# Fitting a nanobody to a bacterial DUF1795 protein

A tryptophan on one of the target's strands offers its broad ring to the binder, with a helix and several loops completing the site. The target is a bacterial DUF1795 domain-containing protein, and the binder is a 121-residue nanobody. All structures and binding effects described here are model predictions, not experimental findings.

Target sequence: MQRKKMFTKNKNKKAPLPGGTILLNKLFEMKLPPDWTDQSIYRFEGPEEDGIRHNIYLNIEHNVESGDIIEYAQKNMNAVAQELQGYEELKQGQVTLTNGIPAFEVVYKWCPVEDREVYQRVVYVLIRHTGYILTATFSKKSWKTYGPVVNKILMSFSVPRFGER

Starting nanobody: QVQLVESGGGLVQAGGSLRLSCAASGYTDNIQYMGWFRQAPGKEREGVAAMNYPEGETLYADSVKGRFTISRDKGKNTVYLQMDSLKPEDTATYYCAAVLLRPSTPFKKQWGQGTQVTVSS

Modelled complex:
Amino acid sequence: MQRKKMFTKNKNKKAPLPGGTILLNKLFEMKLPPDWTDQSIYRFEGPEEDGIRHNIYLNIEHNVESGDIIEYAQKNMNAVAQELQGYEELKQGQVTLTNGIPAFEVVYKWCPVEDREVYQRVVYVLIRHTGYILTATFSKKSWKTYGPVVNKILMSFSVPRFGER
Amino acid sequence: QVQLVESGGGLVQAGGSLRLSCAASGYTDNIQYMGWFRQAPGKEREGVAAMNYPEGETLYADSVKGRFTISRDKGKNTVYLQMDSLKPEDTATYYCAAVLLRPSTPFKKQWGQGTQVTVSS
Repeated sequence: MQRKKMFTKNKNKKAPLPGGTILLNKLFEMKLPPDWTDQSIYRFEGPEEDGIRHNIYLNIEHNVESGDIIEYAQKNMNAVAQELQGYEELKQGQVTLTNGIPAFEVVYKWCPVEDREVYQRVVYVLIRHTGYILTATFSKKSWKTYGPVVNKILMSFSVPRFGER
Repeated sequence: QVQLVESGGGLVQAGGSLRLSCAASGYTDNIQYMGWFRQAPGKEREGVAAMNYPEGETLYADSVKGRFTISRDKGKNTVYLQMDSLKPEDTATYYCAAVLLRPSTPFKKQWGQGTQVTVSS
């Protein structure tokens, strides 16, 4: 007989549904030799609107030499701007995440094809020598209709044990 | 490094069809977009079809919407461009491109070498 109701709450860390899902860190650990690198990229999906499935990518960059979040973010965005067709920066600036972590935000659009714009909001976080890059993608319409929801998600980003010890 | 190899170009009469293929090889784990650009003599290179590669969502330029269809074979890291109802103004060199997203590097675009499509009246 195989059932546990619809779902097991084994780890007890499941957030209340309205207004928050706490995304727990890894369920595993693995030892890597010093000459191996973590190339993980995390992707989260939301609902589809206007032909676009909302998503957020999280990239983690290790061994970042810069200690300045503005320099880190601008260097990254300068490289991105050279690669993306039709790139136009719409705004940038420092922001503070809900939990008090300093961050830097860039919003831009670009054209994967003629006549079609894609909007992206990027949030940069730099803690010690680890860079976190959160990228959300929208259509022109969904930027206005769903952007605030995704912004709340981005602003909720936190690094466990930040500042501990 | 990612390598992109196009195939399927050729000569076709107006109203006809062609199917282009673009196979990606090498380090392909983090392809964010794959798509097709074209360049006619004397014109700038323009993007005509693209796919958000992990999710499979597609975008088309107005000039080809309804006539061109981009699709993929995820197991082979290959995208296809089905071109139907071809017009002489579709004559161009068609290039495959990929945009890669990597944890420690910014976006990087890679290009294929191009394949000629000629649509005769």

Residues are numbered sequentially along each chain, without an antibody numbering scheme. At the start, the binder's Tyr33 rests on that tryptophan, target Trp110. Its third complementarity-determining region (CDR3) reaches across the strands to the helix, while its framework meets the loop at target Glu114, Asp115 and Arg116.

Each mutant carries one swap in the nanobody and is compared with the reference, the best design so far.

## 1. Glu55→Lys

With Glu55→Lys in CDR2, the modelled interface deteriorates. The glutamate lies against target Arg43 and near the like-charged target Glu45. The mutant has no reliable placement, so its contacts cannot be read. Lysine might suit Glu45, but repulsion from Arg43 may outweigh that. The starting design remains the reference.

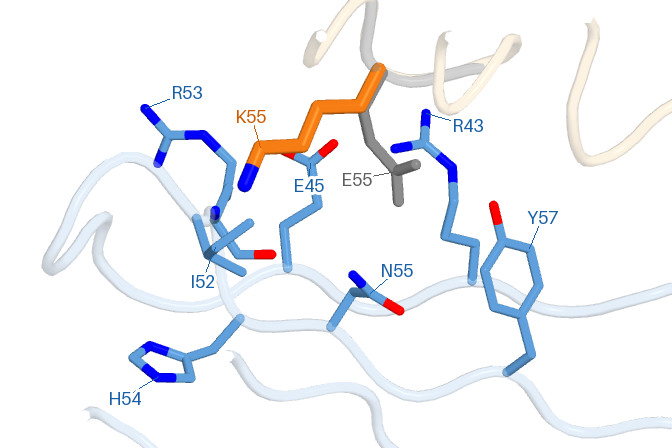
Glu55→Lys laid onto the earlier design's pose near target Arg43, Glu45 and Arg53, with the old side chain gray, the new one orange and target residues blue. In every panel, a dashed line is a polar contact in that particular model; the text counts only contacts that most of the models share.

## 2. Phe107→Tyr

The CDR3 swap Phe107→Tyr improves the modelled interface. Both rings sit against target Val80 and Leu84, but tyrosine also hydrogen-bonds to Gln120 on a target strand. Its hydroxyl probably helps by adding a polar partner at no cost to hydrophobic packing. Elsewhere, binder Gln32 gains a hydrogen bond to target Tyr57, and binder Tyr33 and Leu59 reach target Pro112 and Arg116, respectively. This mutant becomes the reference.

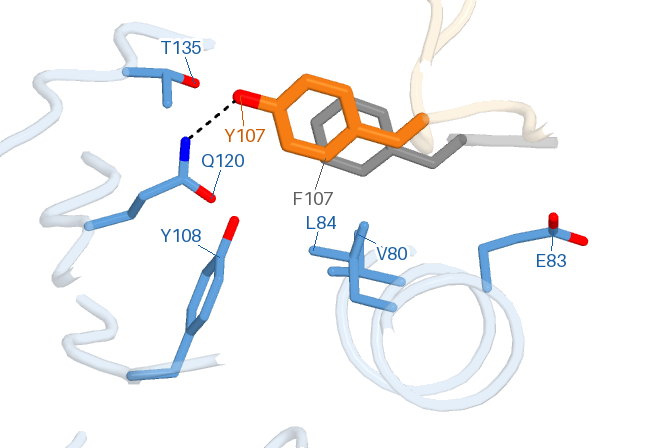
Phe107→Tyr beside target Val80, Leu84 and Gln120.

## 3. Pro54→Phe

Pro54→Phe, in CDR2, makes the modelled interface deteriorate sharply. The proline only grazes target Arg43 and Tyr57, and the mutant finds no dependable binding arrangement. The larger ring may not fit, or the loop may need proline's rigidity. Pro54 stays.

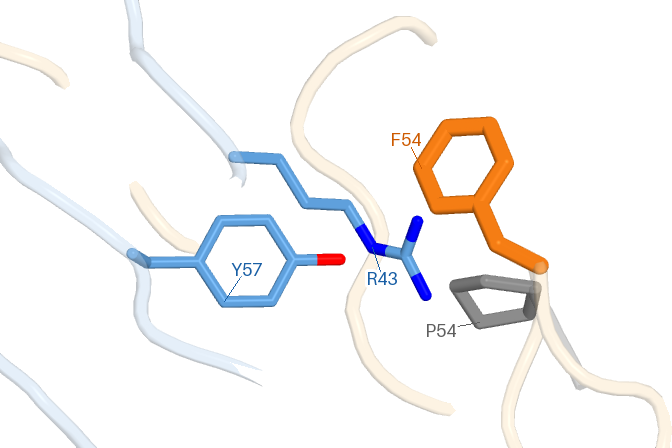
Pro54→Phe near target Arg43 and Tyr57.

## 4. Pro103→Gly

After Pro103→Gly in CDR3, the modelled interface deteriorates greatly. Proline nestles against Gln39 and Ile41 in a target loop, whereas the mutant cannot be positioned with confidence. Glycine removes the ring and loosens the backbone, and either change could be responsible. The swap is dropped.

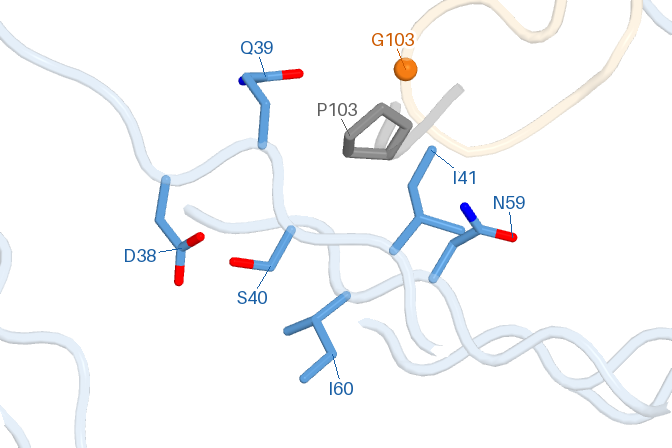
Pro103→Gly beside target Gln39 and Ile41.

## 5. Ala50→Ile

The CDR2 swap Ala50→Ile brings a large deterioration in the modelled interface. Alanine brushes target Pro112 and Val113. The mutant's placement is uncertain, but a branched side chain plausibly crowds this spot. A light contact need not mean spare room, and Ala50 is kept.

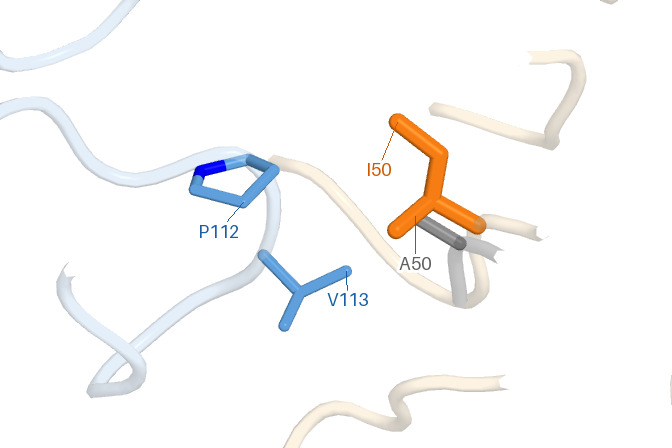
Ala50→Ile next to target Pro112 and Val113.

## 6. Glu55→Leu

Glu55→Leu leaves the modelled interface essentially unchanged. In the current reference, glutamate forms a salt bridge with target Arg43, touches target Arg53 and lies near target Glu45. Leucine instead rests against target Glu45 and Asn55. Losing an attraction and a repulsion together may roughly cancel, so this position seems to accept a neutral side chain more readily than lysine. The reference keeps Glu55.

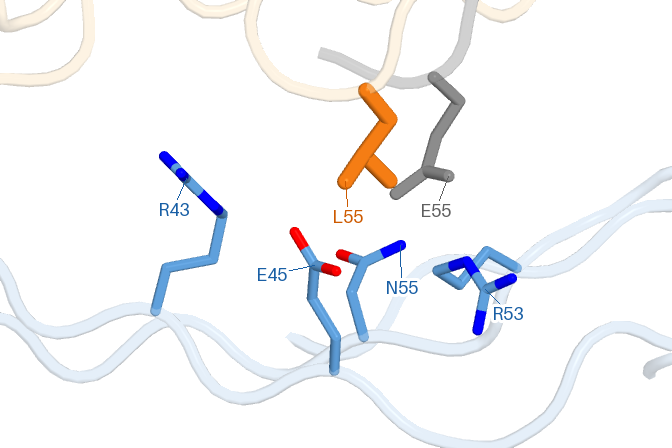
Glu55→Leu among target Arg43, Glu45, Arg53 and Asn55.

## 7. Leu59→Arg

The modelled interface deteriorates severely with Leu59→Arg in CDR2. Leucine lies against target Pro112 and Arg116, while the mutant yields no trustworthy complex. A likely cause is that a compact hydrophobic group gives way to a positive charge beside another arginine. Leu59 is retained.

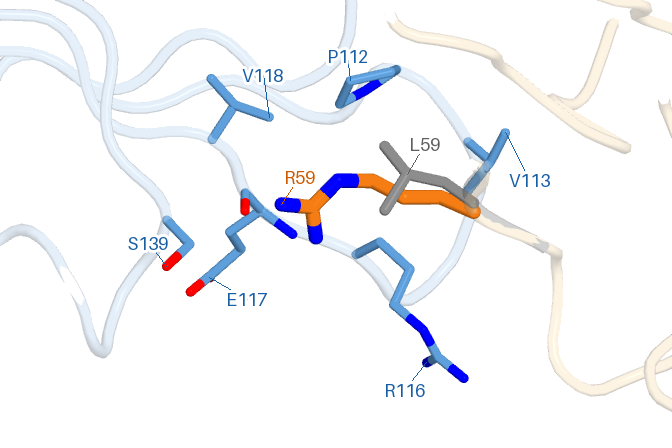
Leu59→Arg laid onto the earlier design's pose near target Pro112 and Arg116.

## 8. Tyr107→Arg

Under Tyr107→Arg, the modelled interface deteriorates steeply. Tyrosine covers target Val80 and Leu84 and hydrogen-bonds to target Gln120, but the mutant's position is unresolved. Arginine can also donate hydrogen bonds, yet its charge probably suits this hydrophobic patch less than either aromatic ring does. Tyr107 stays.

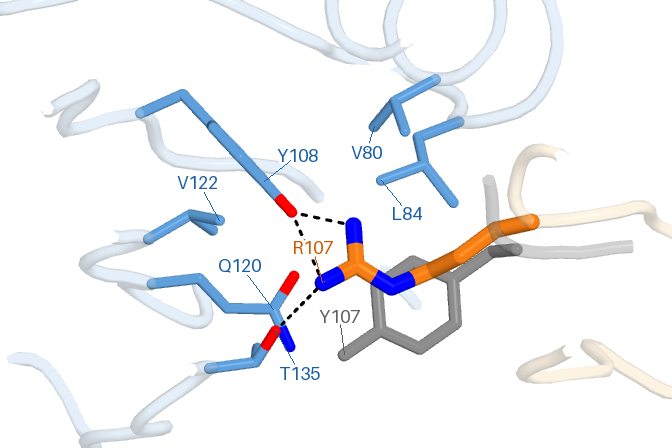
Tyr107→Arg near target Val80, Leu84 and Gln120.

## 9. Asn52→Arg

Asn52→Arg, in CDR2, improves the modelled interface greatly. Asparagine has no consistent contact with the target, whereas the longer arginine reaches Ile52 on a target strand. Binder Leu59 meanwhile loses touch with target Arg116. The extra reach may help, although these contacts do not explain so large a gain. The mutant is the new reference.

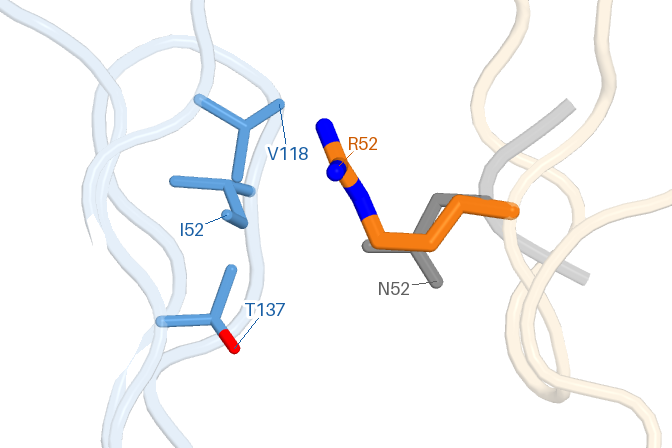
Asn52→Arg with target Ile52, Val118 and Thr137.

## 10. Ala50→Pro

Ala50→Pro causes the modelled interface to deteriorate drastically. Alanine now just skims target Val113, and the mutant cannot be reliably placed. Proline restricts the backbone and removes its amide hydrogen. Together with the isoleucine result, this suggests a need for a small side chain on an undistorted backbone. Alanine remains.

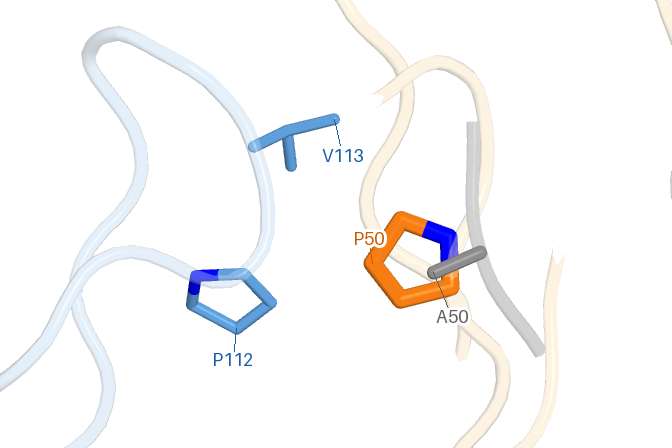
Ala50→Pro next to target Pro112 and Val113.

## 11. Asp29→Ser

With Asp29→Ser in CDR1, the modelled interface holds about level. Neither residue keeps a steady contact with the target, which probably explains why the charge matters little. Binder Leu101 loses its contact with target Asn59 at no evident cost. The swap is not carried forward.

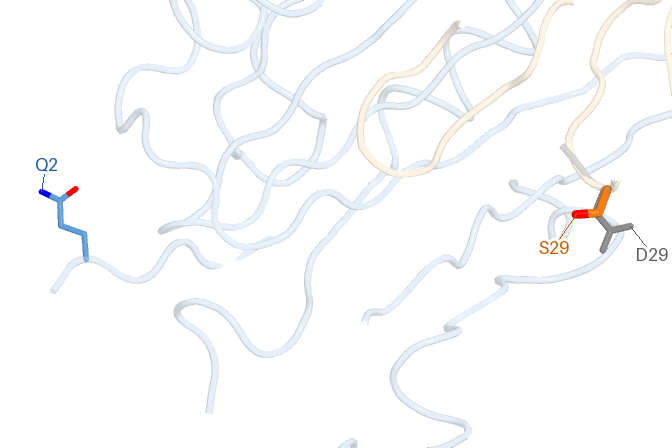
Asp29→Ser, with target Gln2 drawn.

## 12. Leu101→Phe

The CDR3 swap Leu101→Phe makes the modelled interface deteriorate. Leucine spans target Ile41, Tyr57 and Asn59. Phenylalanine keeps the last two but loses Ile41, while binder Leu59 regains target Arg116. A branched side chain appears to fit this surface better than a flat ring, and Leu101 is kept.

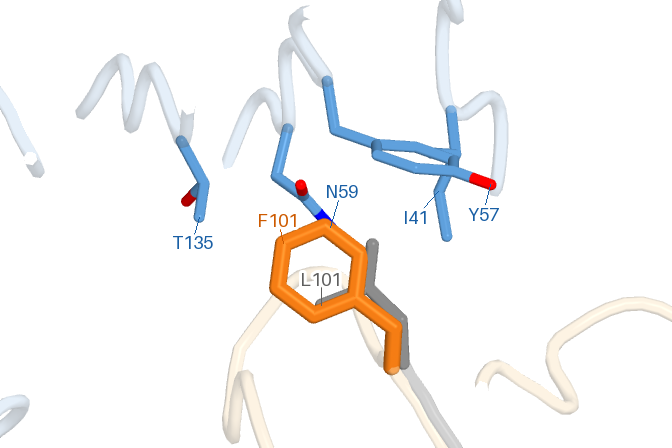
Leu101→Phe among target Ile41, Tyr57 and Asn59.

## 13. Lys108→Asn

On swapping Lys108→Asn in CDR3, the modelled interface deteriorates. Both side chains make only glancing contact with Glu83 on the target helix. However, binder Pro106 loses target Ala79, and binder Tyr107 loses target Val80. Lysine may help seat this stretch of loop, perhaps through attraction to the glutamate. It stays in the reference.

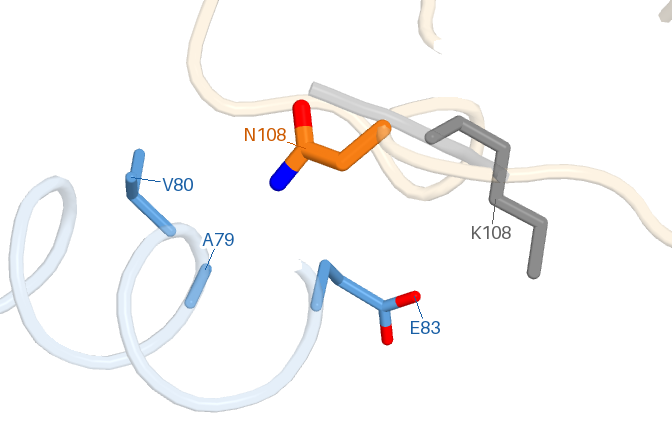
Lys108→Asn near target Ala79, Val80 and Glu83.

## 14. Lys109→Pro

A large deterioration of the modelled interface follows Lys109→Pro in CDR3. Lysine hydrogen-bonds to target Glu83 through its own backbone and also bonds to the glutamate's backbone. The mutant has no credible placement. Proline lacks both an amide hydrogen and a side-chain donor, so it probably cannot sustain this pairing. The swap is discarded.

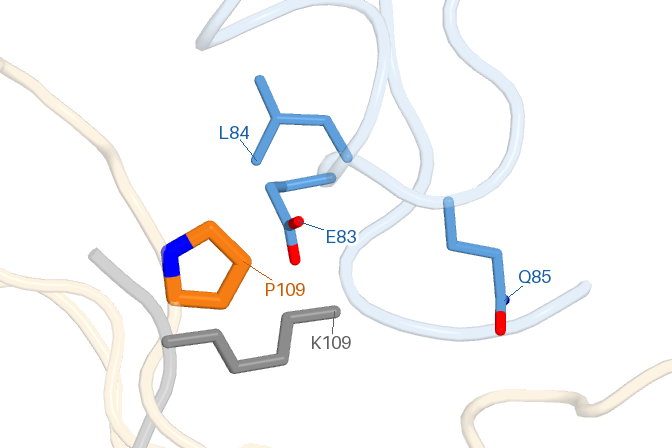
Lys109→Pro beside target Glu83, Leu84 and Gln85.

## 15. Asn30→Asp

For Asn30→Asp in CDR1, the modelled interface deteriorates. Asparagine leans on target Ile41, but aspartate scarcely reaches it, and binder Leu101 loses Ile41 too. The two side chains are similar in size, so a charge beside a hydrophobic residue is the likely problem. Asn30 remains.

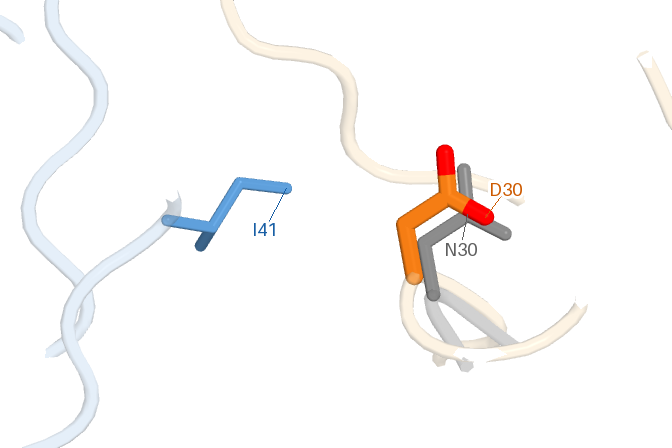
Asn30→Asp beside target Ile41.

## 16. Val99→Leu

With Val99→Leu in CDR3, the modelled interface improves. Valine only brushes target Leu84 and Trp110, whereas leucine settles against both. Its extra carbon probably fills space between the helix and the tryptophan ring. This mutant becomes the reference.

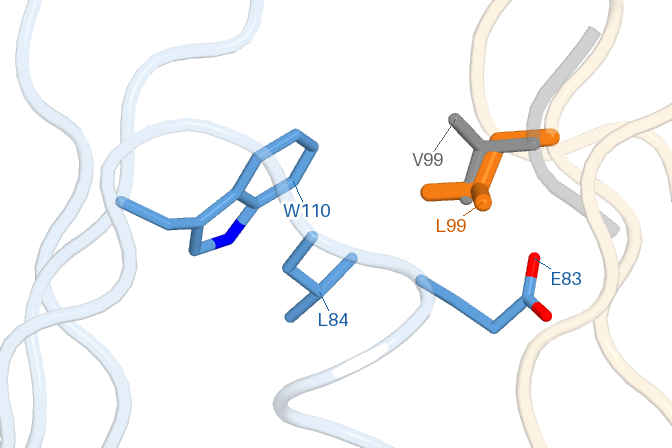
Val99→Leu with target Glu83, Leu84 and Trp110.

## What the target asks of a binder

The best design combines Phe107→Tyr, Asn52→Arg and Val99→Leu. Its modelled interface is confidently placed and greatly improved over the start.

Final nanobody: QVQLVESGGGLVQAGGSLRLSCAASGYTDNIQYMGWFRQAPGKEREGVAAMRYPEGETLYADSVKGRFTISRDKGKNTVYLQMDSLKPEDTATYYCAALLLRPSTPYKKQWGQGTQVTVSS

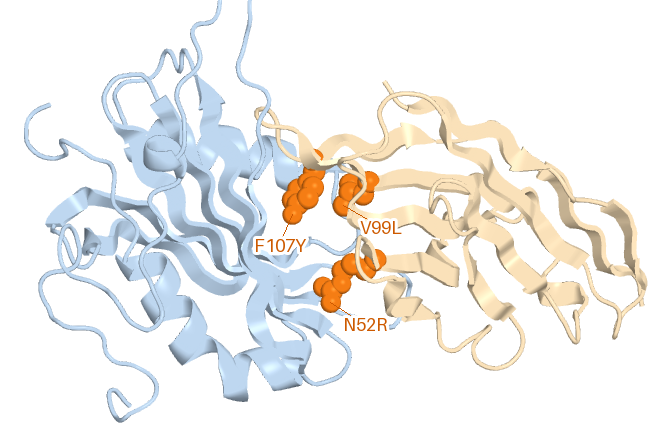
The whole final complex, with the target pale blue, the binder pale orange and the side chains that differ from the start as orange spheres.

The predictions favor close hydrophobic cover for target Val80, Leu84 and Trp110. Binder Leu99 supplies aliphatic reach, and Tyr107 adds a ring whose hydroxyl can meet target Gln120. Around target Ile41, they favor the binder's branched Leu101, rigid Pro103 and neutral Asn30. Along the helix, they favor Lys108 and the hydrogen bonds of Lys109 to target Glu83.

In CDR2, the largest predicted gain comes from the long Arg52, which reaches target Ile52. The model also prefers a small Ala50, Pro54, and a hydrophobic Leu59 against target Pro112. Binder Tyr33 on Trp110 and the framework bonds to target Glu114, Asp115 and Arg116 appear in both the starting and final complexes, but no swap tests them.

Binder position 29 tolerates serine, and position 55 tolerates leucine. The predictions argue against positive charge at 55, 59 and 107, negative charge at 30, added bulk at 50, 54 and 101, glycine at 103, and proline at 50 or 109.